Nanobody designs against an ACT domain-containing protein

The surface covered by this nanobody was mostly a face of beta strands, with hydrophobic side chains among charged ones and a loop alongside. It belonged to an ACT domain-containing protein from unclassified Elusimicrobiota, and the sequence may represent just one domain. All structures and binding outcomes here were computed by a model, and none was measured experimentally.

Target: MATQKKECYRTSIVFSLKDKVGALLSALKSFKKYRINLTRIVSRPDINKEWEYIFFIEIEGKKDSPNVKKALSELKSNTCSIYVLGTYPLKIV

Starting nanobody: QVQLVETGGGLVQPGGSLRLSCTASGFTVSNYFMTWYRQAPGKQRELVAVILDIDNYANYTDSVRGRFTISRDNTKNMVYLQMNSLKPEDTAVYYCNVLNYNSWGQGTQVTVSS

A model of the two together, with the target as the first chain:
């Protein structure tokens, strides 16, 4: 399989979940399955939906790479809503 | 109740800059993911920027990354969008909001034309 190192990219995603047992674990399983590292996770309550939370995550990889596409497809099926903000190169600044 | 008032839009030439302001009332901005969206004529509203926490970590869509900066002033309960290197494609009505909130202010028009 491809072993070549492309470049160090991050992808940022925002999604929402209902506040119920196991929801976050279920939503994030795909990243473990496809061996995608999360570099940031932050949550805040949804202002107008009691018992829902909004999550921002940053993952290693490009949104168009095969593994990330598969992981995002599975994440979408486990979330109430999802936005993929975009992919950007790793920066020191 | 939740109110969001956007100001600072205007007509500007390509390469120019504008600073948008958002005054929030009815909630505390530091408790939520604050965002800017934009809607160009005939297009769906799109998320442009989000600011995540008290350390002002922020993120952006690819089309504006490196040109726009979201920030907030928690003491004034305000959110800002500094827009530099503006392009005609940035022409839109800009809205601030709490991420995933389905009620909108009037927005502020930004027009970039030569």
């Amino acid at each position: 399989m491809a072993t070549q190192k492309k470049e160090c990219y991050r992808t940022s995603i925002v999604f929402s979940l209902k506040d119920k047992v196991g929801a976050l674990l279920s939503a994030l399983k795909s990243f473990k399955k496809y061996r995608i590292n999360l570099t940031r996770i932050v949550s805040r309550p949804d202002i107008n939906k009691e018992w829902e939370y909004i999550f921002f995550i940053e993952i290693e990889g490009k949104k168009d790479s095969p593994n990330v596409k598969k992981a995002l497809s599975e994440l979408k099926s486990n979330t109430c809503s999802i936005y993929v903000l975009g992919t950007y190169p790793l920066k020191i600044v | 109740q939740v109110q969001l008032v956007e100001t600072g839009g205007g007509l500007v030439q390509p390469g120019g800059s504008l600073r948008l302001s958002c005054t929030a009332s009815g909630f505390t901005v530091s408790n939520y993911f604050m965002t800017w969206y934009r809607q160009a004529p005939g297009k769906q509203r799109e998320l442009v920027a989000v600011i995540l926490d008290i350390d002002n970590y922020a993120n952006y869509t690819d089309s504006v990354r490196g040109r726009f900066t979201i920030s907030r002033d928690n003491t004034k309960n305000m959110v800002y969008l500094q827009m530099n290197s503006l392009k005609p494609e940035d022409t839109a009505v800009y809205y601030c909001n709490v991420l995933n909130y389905n009620s909108w202010g009037q927005g502020t028009q930004v027009t970039v034309s030569s």

Numbering runs sequentially along each chain, without an antibody scheme. Target residues are labelled as such, and all others are the nanobody's. Each design was built on the incumbent, the best so far, and compared with it.

The first design had phenylalanine in place of Tyr32, isoleucine in place of Tyr57 and serine in place of Leu99. Tyr32 had touched target Ile47, Tyr57 target Arg40, Phe56 and Glu58, and Leu99 target Val14 and Ile54. Predicted binding was unchanged. Phe32 kept its contact, Ile57 only grazed target Arg40, and Ser99 met target Asp46. New packing elsewhere may have offset the losses.

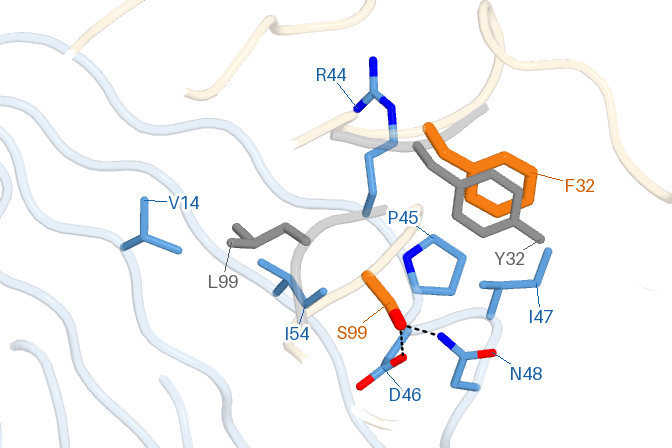
Serine in place of Leu99 and phenylalanine in place of Tyr32 near target Val14, Asp46, Ile47 and Ile54, with old side chains gray, new ones orange and target residues blue. Only one of the repeated predictions is pictured each time, with dashes for its possible hydrogen bonds; the discussion ignores those that don't recur across predictions.

Next came aspartate in place of Asn31, which brushed target Arg44 and Pro45, and phenylalanine in place of Tyr101, which lay against target Ile47 and Asn48. Predicted affinity held level. Asp31 stayed peripheral and Phe101 kept the same partners, suggesting that the hydroxyl mattered little.

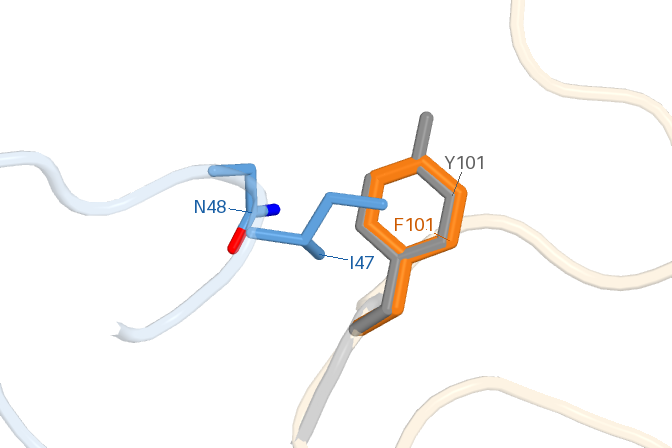
Phenylalanine in place of Tyr101, with target Ile47 and Asn48.

Tyrosine in place of Leu99 was paired with asparagine in place of Tyr101, altering the CDR3 contacts with target Val14, Ile54, Ile47 and Asn48. Predicted binding was far stronger, and both mutations entered the incumbent. Tyr99 retained leucine's contacts, reached target Tyr83 and hydrogen-bonded to target Ser81, while Asn101 hydrogen-bonded to target Asn48. A ring with a polar tip plausibly suited this partly hydrophobic site, though the pairing left the credit unassigned.

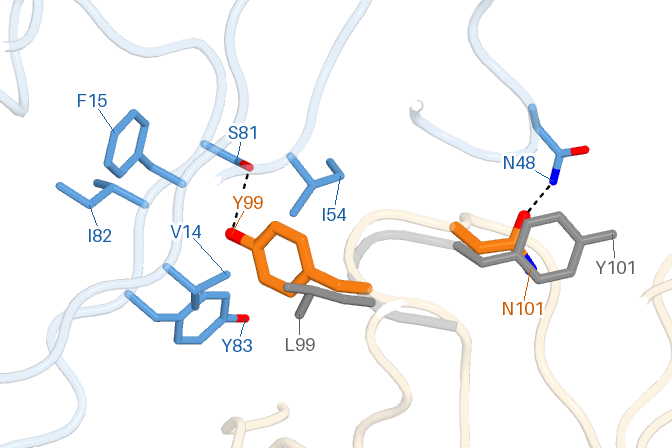
Tyrosine in place of Leu99 and asparagine in place of Tyr101, with target Val14, Asn48, Ile54, Ser81 and Tyr83.

Val50 rested on target Phe56, and the next design put tyrosine in its place. Predicted affinity fell sharply. Tyr50 hydrogen-bonded to target Ser12 and packed against target Phe56 and Leu85, but Asn59 lost its hold on those two. The ring probably crowded its neighbor.

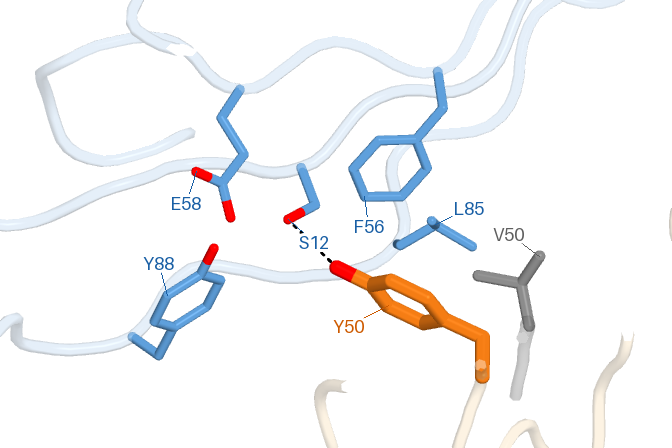
Tyrosine in place of Val50, with target Ser12, Phe56 and Leu85.

Another design used methionine in place of Phe27, arginine in place of Tyr32 and serine in place of Asp53. Both aromatics had touched target Ile47, and Asp53 had formed a salt bridge with target Arg44. Predicted binding stayed about the same. Met27 and Arg32 still reached target Ile47, Arg32 bonded to the backbone of target Pro45, and Ser53 hydrogen-bonded to target Arg44. The salt bridge appeared replaceable.

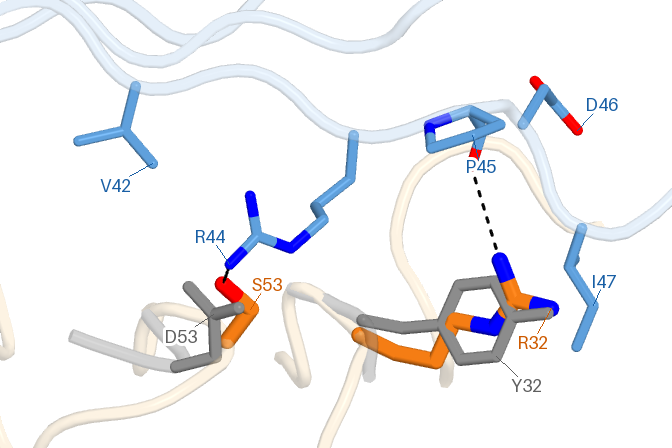
Arginine in place of Tyr32 and serine in place of Asp53, with target Arg44, Pro45 and Ile47.

Tyrosine in place of Asn31 changed a residue that merely skimmed target Arg44. The model found no real difference in binding. The ring also remained at the margin, apparently with little to grip.

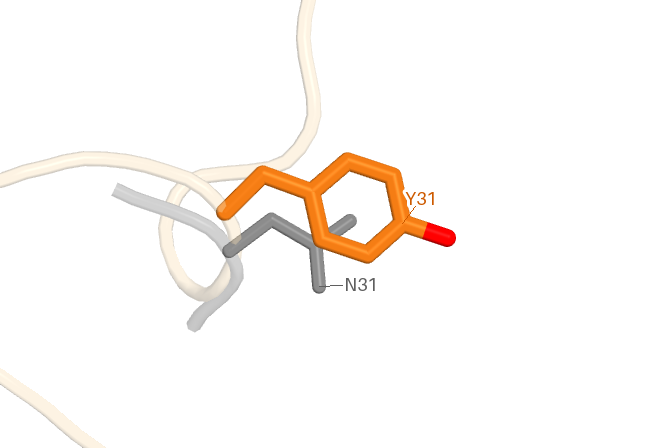
Tyrosine in place of Asn31, with no target residue near enough to draw.

Serine in place of Tyr32, tyrosine in place of Phe33 and aspartate in place of Asn59 followed. Tyr32 had touched target Ile47, and Phe33 had spanned target Val42 to Arg44 and Ile54 to Phe56. Asn59 had hydrogen-bonded to target Ser12 and Tyr88. Predicted binding was weaker. Ser32 made only glancing contact, Tyr33 covered less surface, and Asp59 lost target Tyr88 while bringing negative charge near target Glu58. Any of these could have contributed.

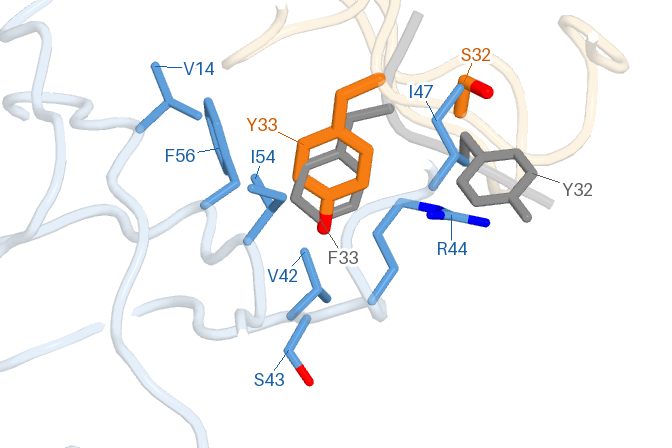
Tyrosine in place of Phe33 and serine in place of Tyr32, with target Val42, Arg44, Ile47, Ile54 and Phe56.

Glutamate in place of Tyr32 and leucine in place of Asp53 changed residues engaging target Ile47 and Arg44, respectively. This design was less likely to bind, by the model. Glu32 took over the salt bridge, Leu53 found no steady partner, and Val98 and Asn101 lost touch with target Ile47. Poorer coverage of that hydrophobic loop residue was a possible cause.

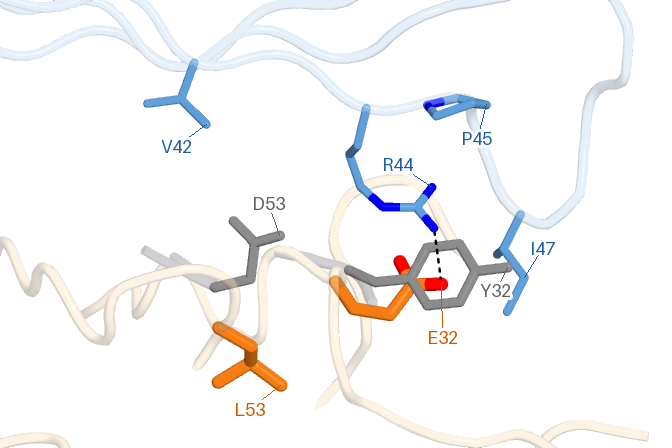
Glutamate in place of Tyr32 and leucine in place of Asp53, with target Arg44 and Ile47.

Proline in place of Asp53, the salt-bridge partner of target Arg44, was then tried alone. Predicted affinity rose, and proline was carried forward. Pro53 packed against that arginine, while Tyr99 and Asn100 gained hydrogen bonds involving backbone, with target Ile82 and Lys49 respectively. Proline may have steadied CDR2 in a favorable shape.

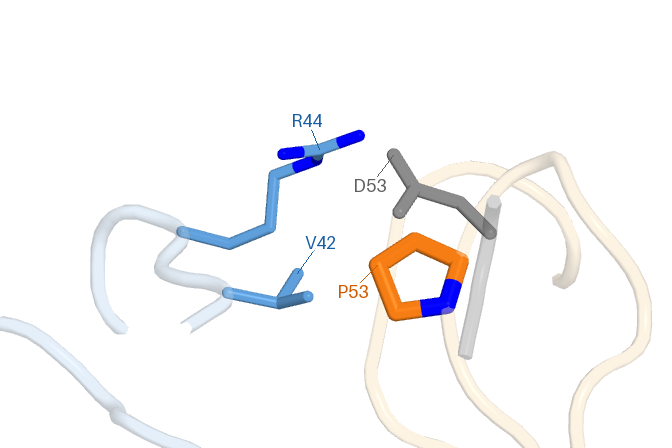
Proline in place of Asp53, with target Val42 and Arg44.

The next design combined isoleucine in place of Phe33, isoleucine in place of Leu52 and tyrosine in place of Asn59. All three old residues had touched target Phe56, with Asn59 also bonding to target Ser12 and Tyr88. Predicted binding was greatly reduced. Ile52 preserved leucine's contacts, but Ile33 reached only target Ile54 and Tyr59 lost the hydrogen bonds, making those two the likelier causes.

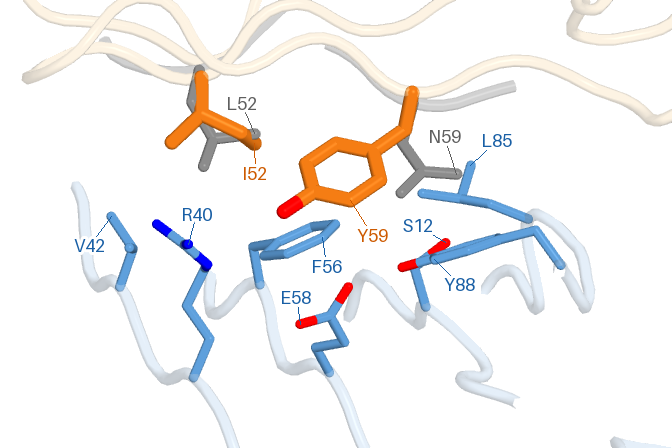
Tyrosine in place of Asn59 and isoleucine in place of Leu52, with target Ser12, Val42, Phe56 and Tyr88.

Tryptophan in place of Tyr57 enlarged a ring that lay on target Arg40 and Phe56 and hydrogen-bonded to target Glu58. Predicted affinity fell. Trp57 packed against all three without the bond, and Tyr99 lost contact with target Ile82 and Tyr83. Since the earlier design with Ile57 had shed that bond without a net penalty, the extra bulk may have mattered more.

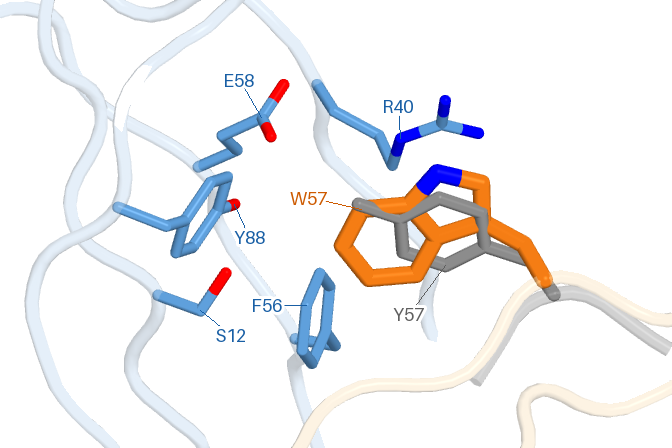
Tryptophan in place of Tyr57, with target Arg40, Phe56 and Glu58.

Aspartate in place of Tyr99 exchanged a ring that touched target Val14, Phe15, Ile54 and Ser81 to Tyr83. Weaker binding was predicted. Asp99 formed a salt bridge with target Arg44 but sat near the like charge of target Asp46, and Asn100 lost hydrogen bonds to target Asp46 and Glu52. The ion pair apparently could not make up for vacating the tyrosine's site.

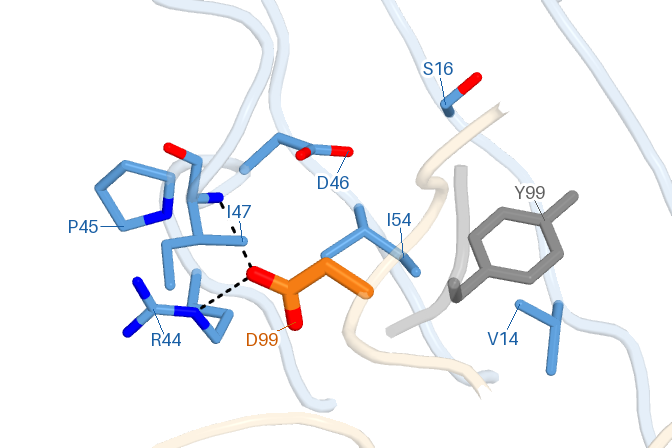
Aspartate in place of Tyr99, with target Val14, Arg44, Asp46 and Ile54.

Asparagine in place of Phe33 came with leucine in place of Tyr99, changing the rings that covered target Val42 to Arg44 and target Val14 and Tyr83, respectively. The design was much less likely to bind, by the model. Asn33 hardly reached the strands, and Leu99 kept only target Val14 and Ile54. Lost aromatic packing was the probable cause, though neither mutation was isolated.

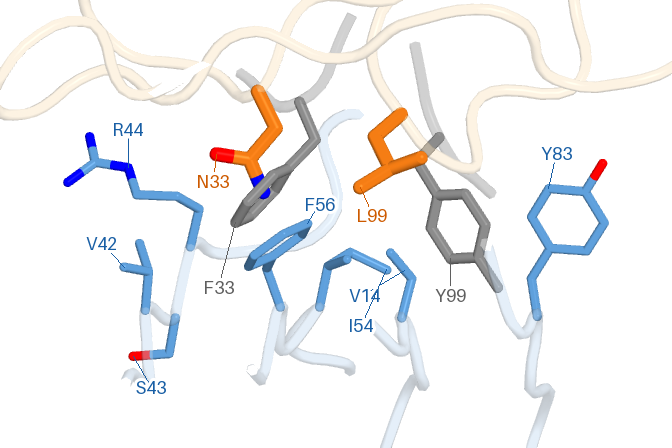
Leucine in place of Tyr99 and asparagine in place of Phe33, with target Val14, Val42, Ile54, Phe56 and Tyr83.

Aspartate in place of Asn31 was tested alone, where the old residue grazed target Arg44. Predicted binding was essentially unchanged. Asp31 formed no salt bridge, probably because it sat too far out.

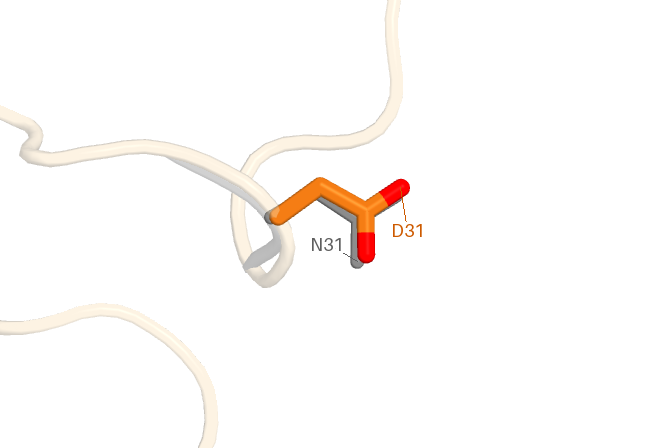
Aspartate in place of Asn31, with no target residue in drawing range.

A further design had glutamate in place of Asp55, proline in place of Ala58 and aspartate in place of Asn102. Asp55 and Asn102 had lightly touched target Arg40 and Lys49, respectively, while Ala58 had no steady contact. Predicted binding improved, and all three joined the incumbent. Glu55, with its longer reach, formed a salt bridge with target Arg40, and Asp102 formed one with target Lys49. These pairs plausibly helped, although Pro58, still without a partner, could have acted through the backbone.

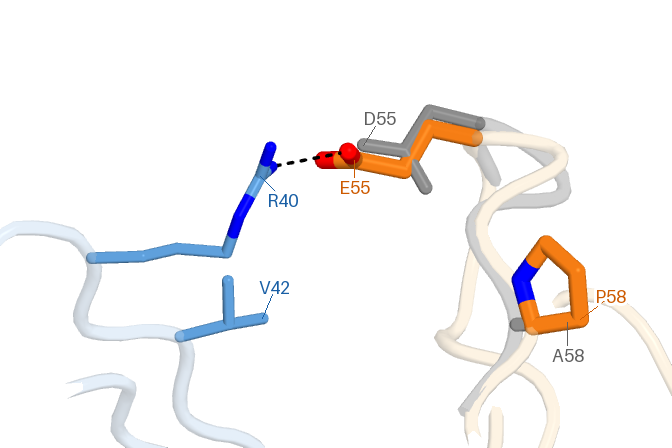
Glutamate in place of Asp55 and proline in place of Ala58, with target Arg40 and Val42.

Threonine in place of the nanobody's Ile54 altered another faint contact with target Arg44. Predicted affinity hardly moved. Thr54 hydrogen-bonded to the arginine, perhaps gaining little over bonding to water.

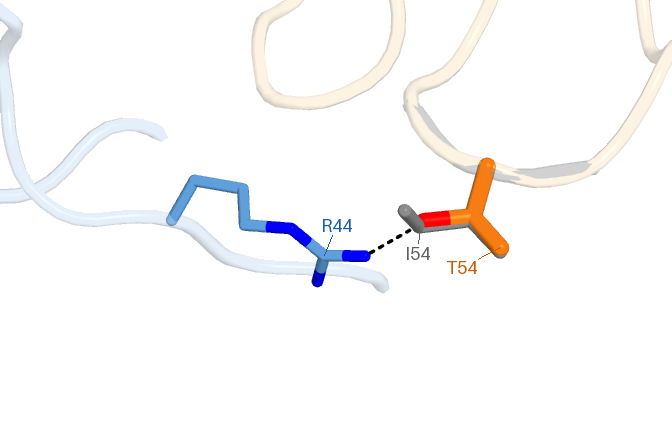
Threonine in place of the nanobody's Ile54, with target Arg44.

Isoleucine in place of Val50, glutamine in place of Tyr57 and tryptophan in place of Asp102 were made together. Val50 had touched target Phe56 and Leu85, Tyr57 target Arg40, Phe56 and Glu58, and Asp102 target Lys49. Predicted binding was reduced. Ile50 shifted to target Val14 and Leu85, Gln57 kept only a hydrogen bond to target Arg40, and Trp102 gave up the salt bridge. Uncovering target Phe56 and losing the ion pair may both have counted.

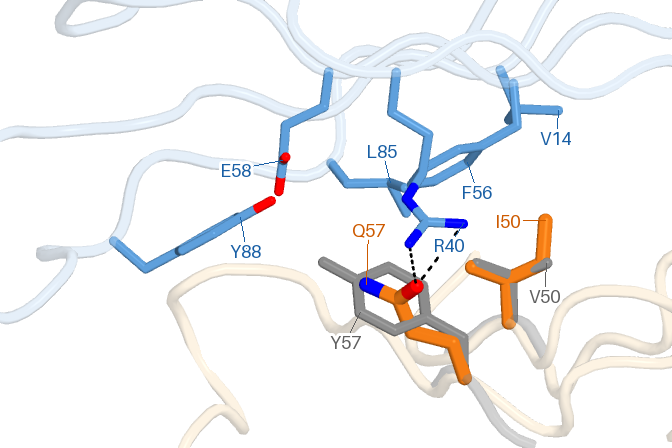
Glutamine in place of Tyr57 and isoleucine in place of Val50, with target Val14, Arg40, Phe56, Glu58 and Leu85.

The best design overall carried Pro53, Glu55, Pro58, Tyr99, Asn101 and Asp102. Its predicted binding was far stronger than the starting nanobody's, and the model was confident in its interface.

Final nanobody: QVQLVETGGGLVQPGGSLRLSCTASGFTVSNYFMTWYRQAPGKQRELVAVILPIENYPNYTDSVRGRFTISRDNTKNMVYLQMNSLKPEDTAVYYCNVYNNDSWGQGTQVTVSS

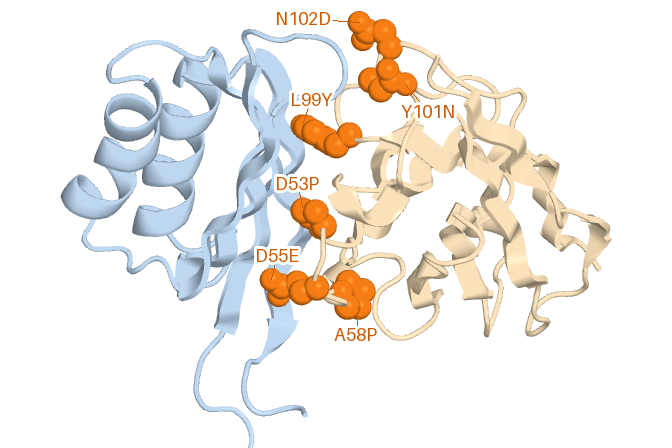
The whole final complex, with the target pale blue, the nanobody pale orange and side chains differing from the start as orange spheres.

The predictions favored an aromatic core on the target's strands: Tyr99 reaching from target Val14 to Ser81 and Tyr83, and Phe33 over target Val42, Ile54 and Phe56. Around it they favored compact Val50, Tyr57 beside target Glu58, neutral Asn59 bonding to target Ser12 and Tyr88, and continued packing on target Ile47. The evidence for Phe33 and Asn59 came only from combined mutations. At the edges, the model preferred Pro53 against target Arg44 and, as part of a group, acidic residues at 55 and 102 facing target Arg40 and Lys49. Positions 31 and 54 tolerated the changes tried. The predictions argued against bulkier rings at 50 or 57, acids close to target Asp46 or Glu58, and trading core packing for a new hydrogen bond or salt bridge.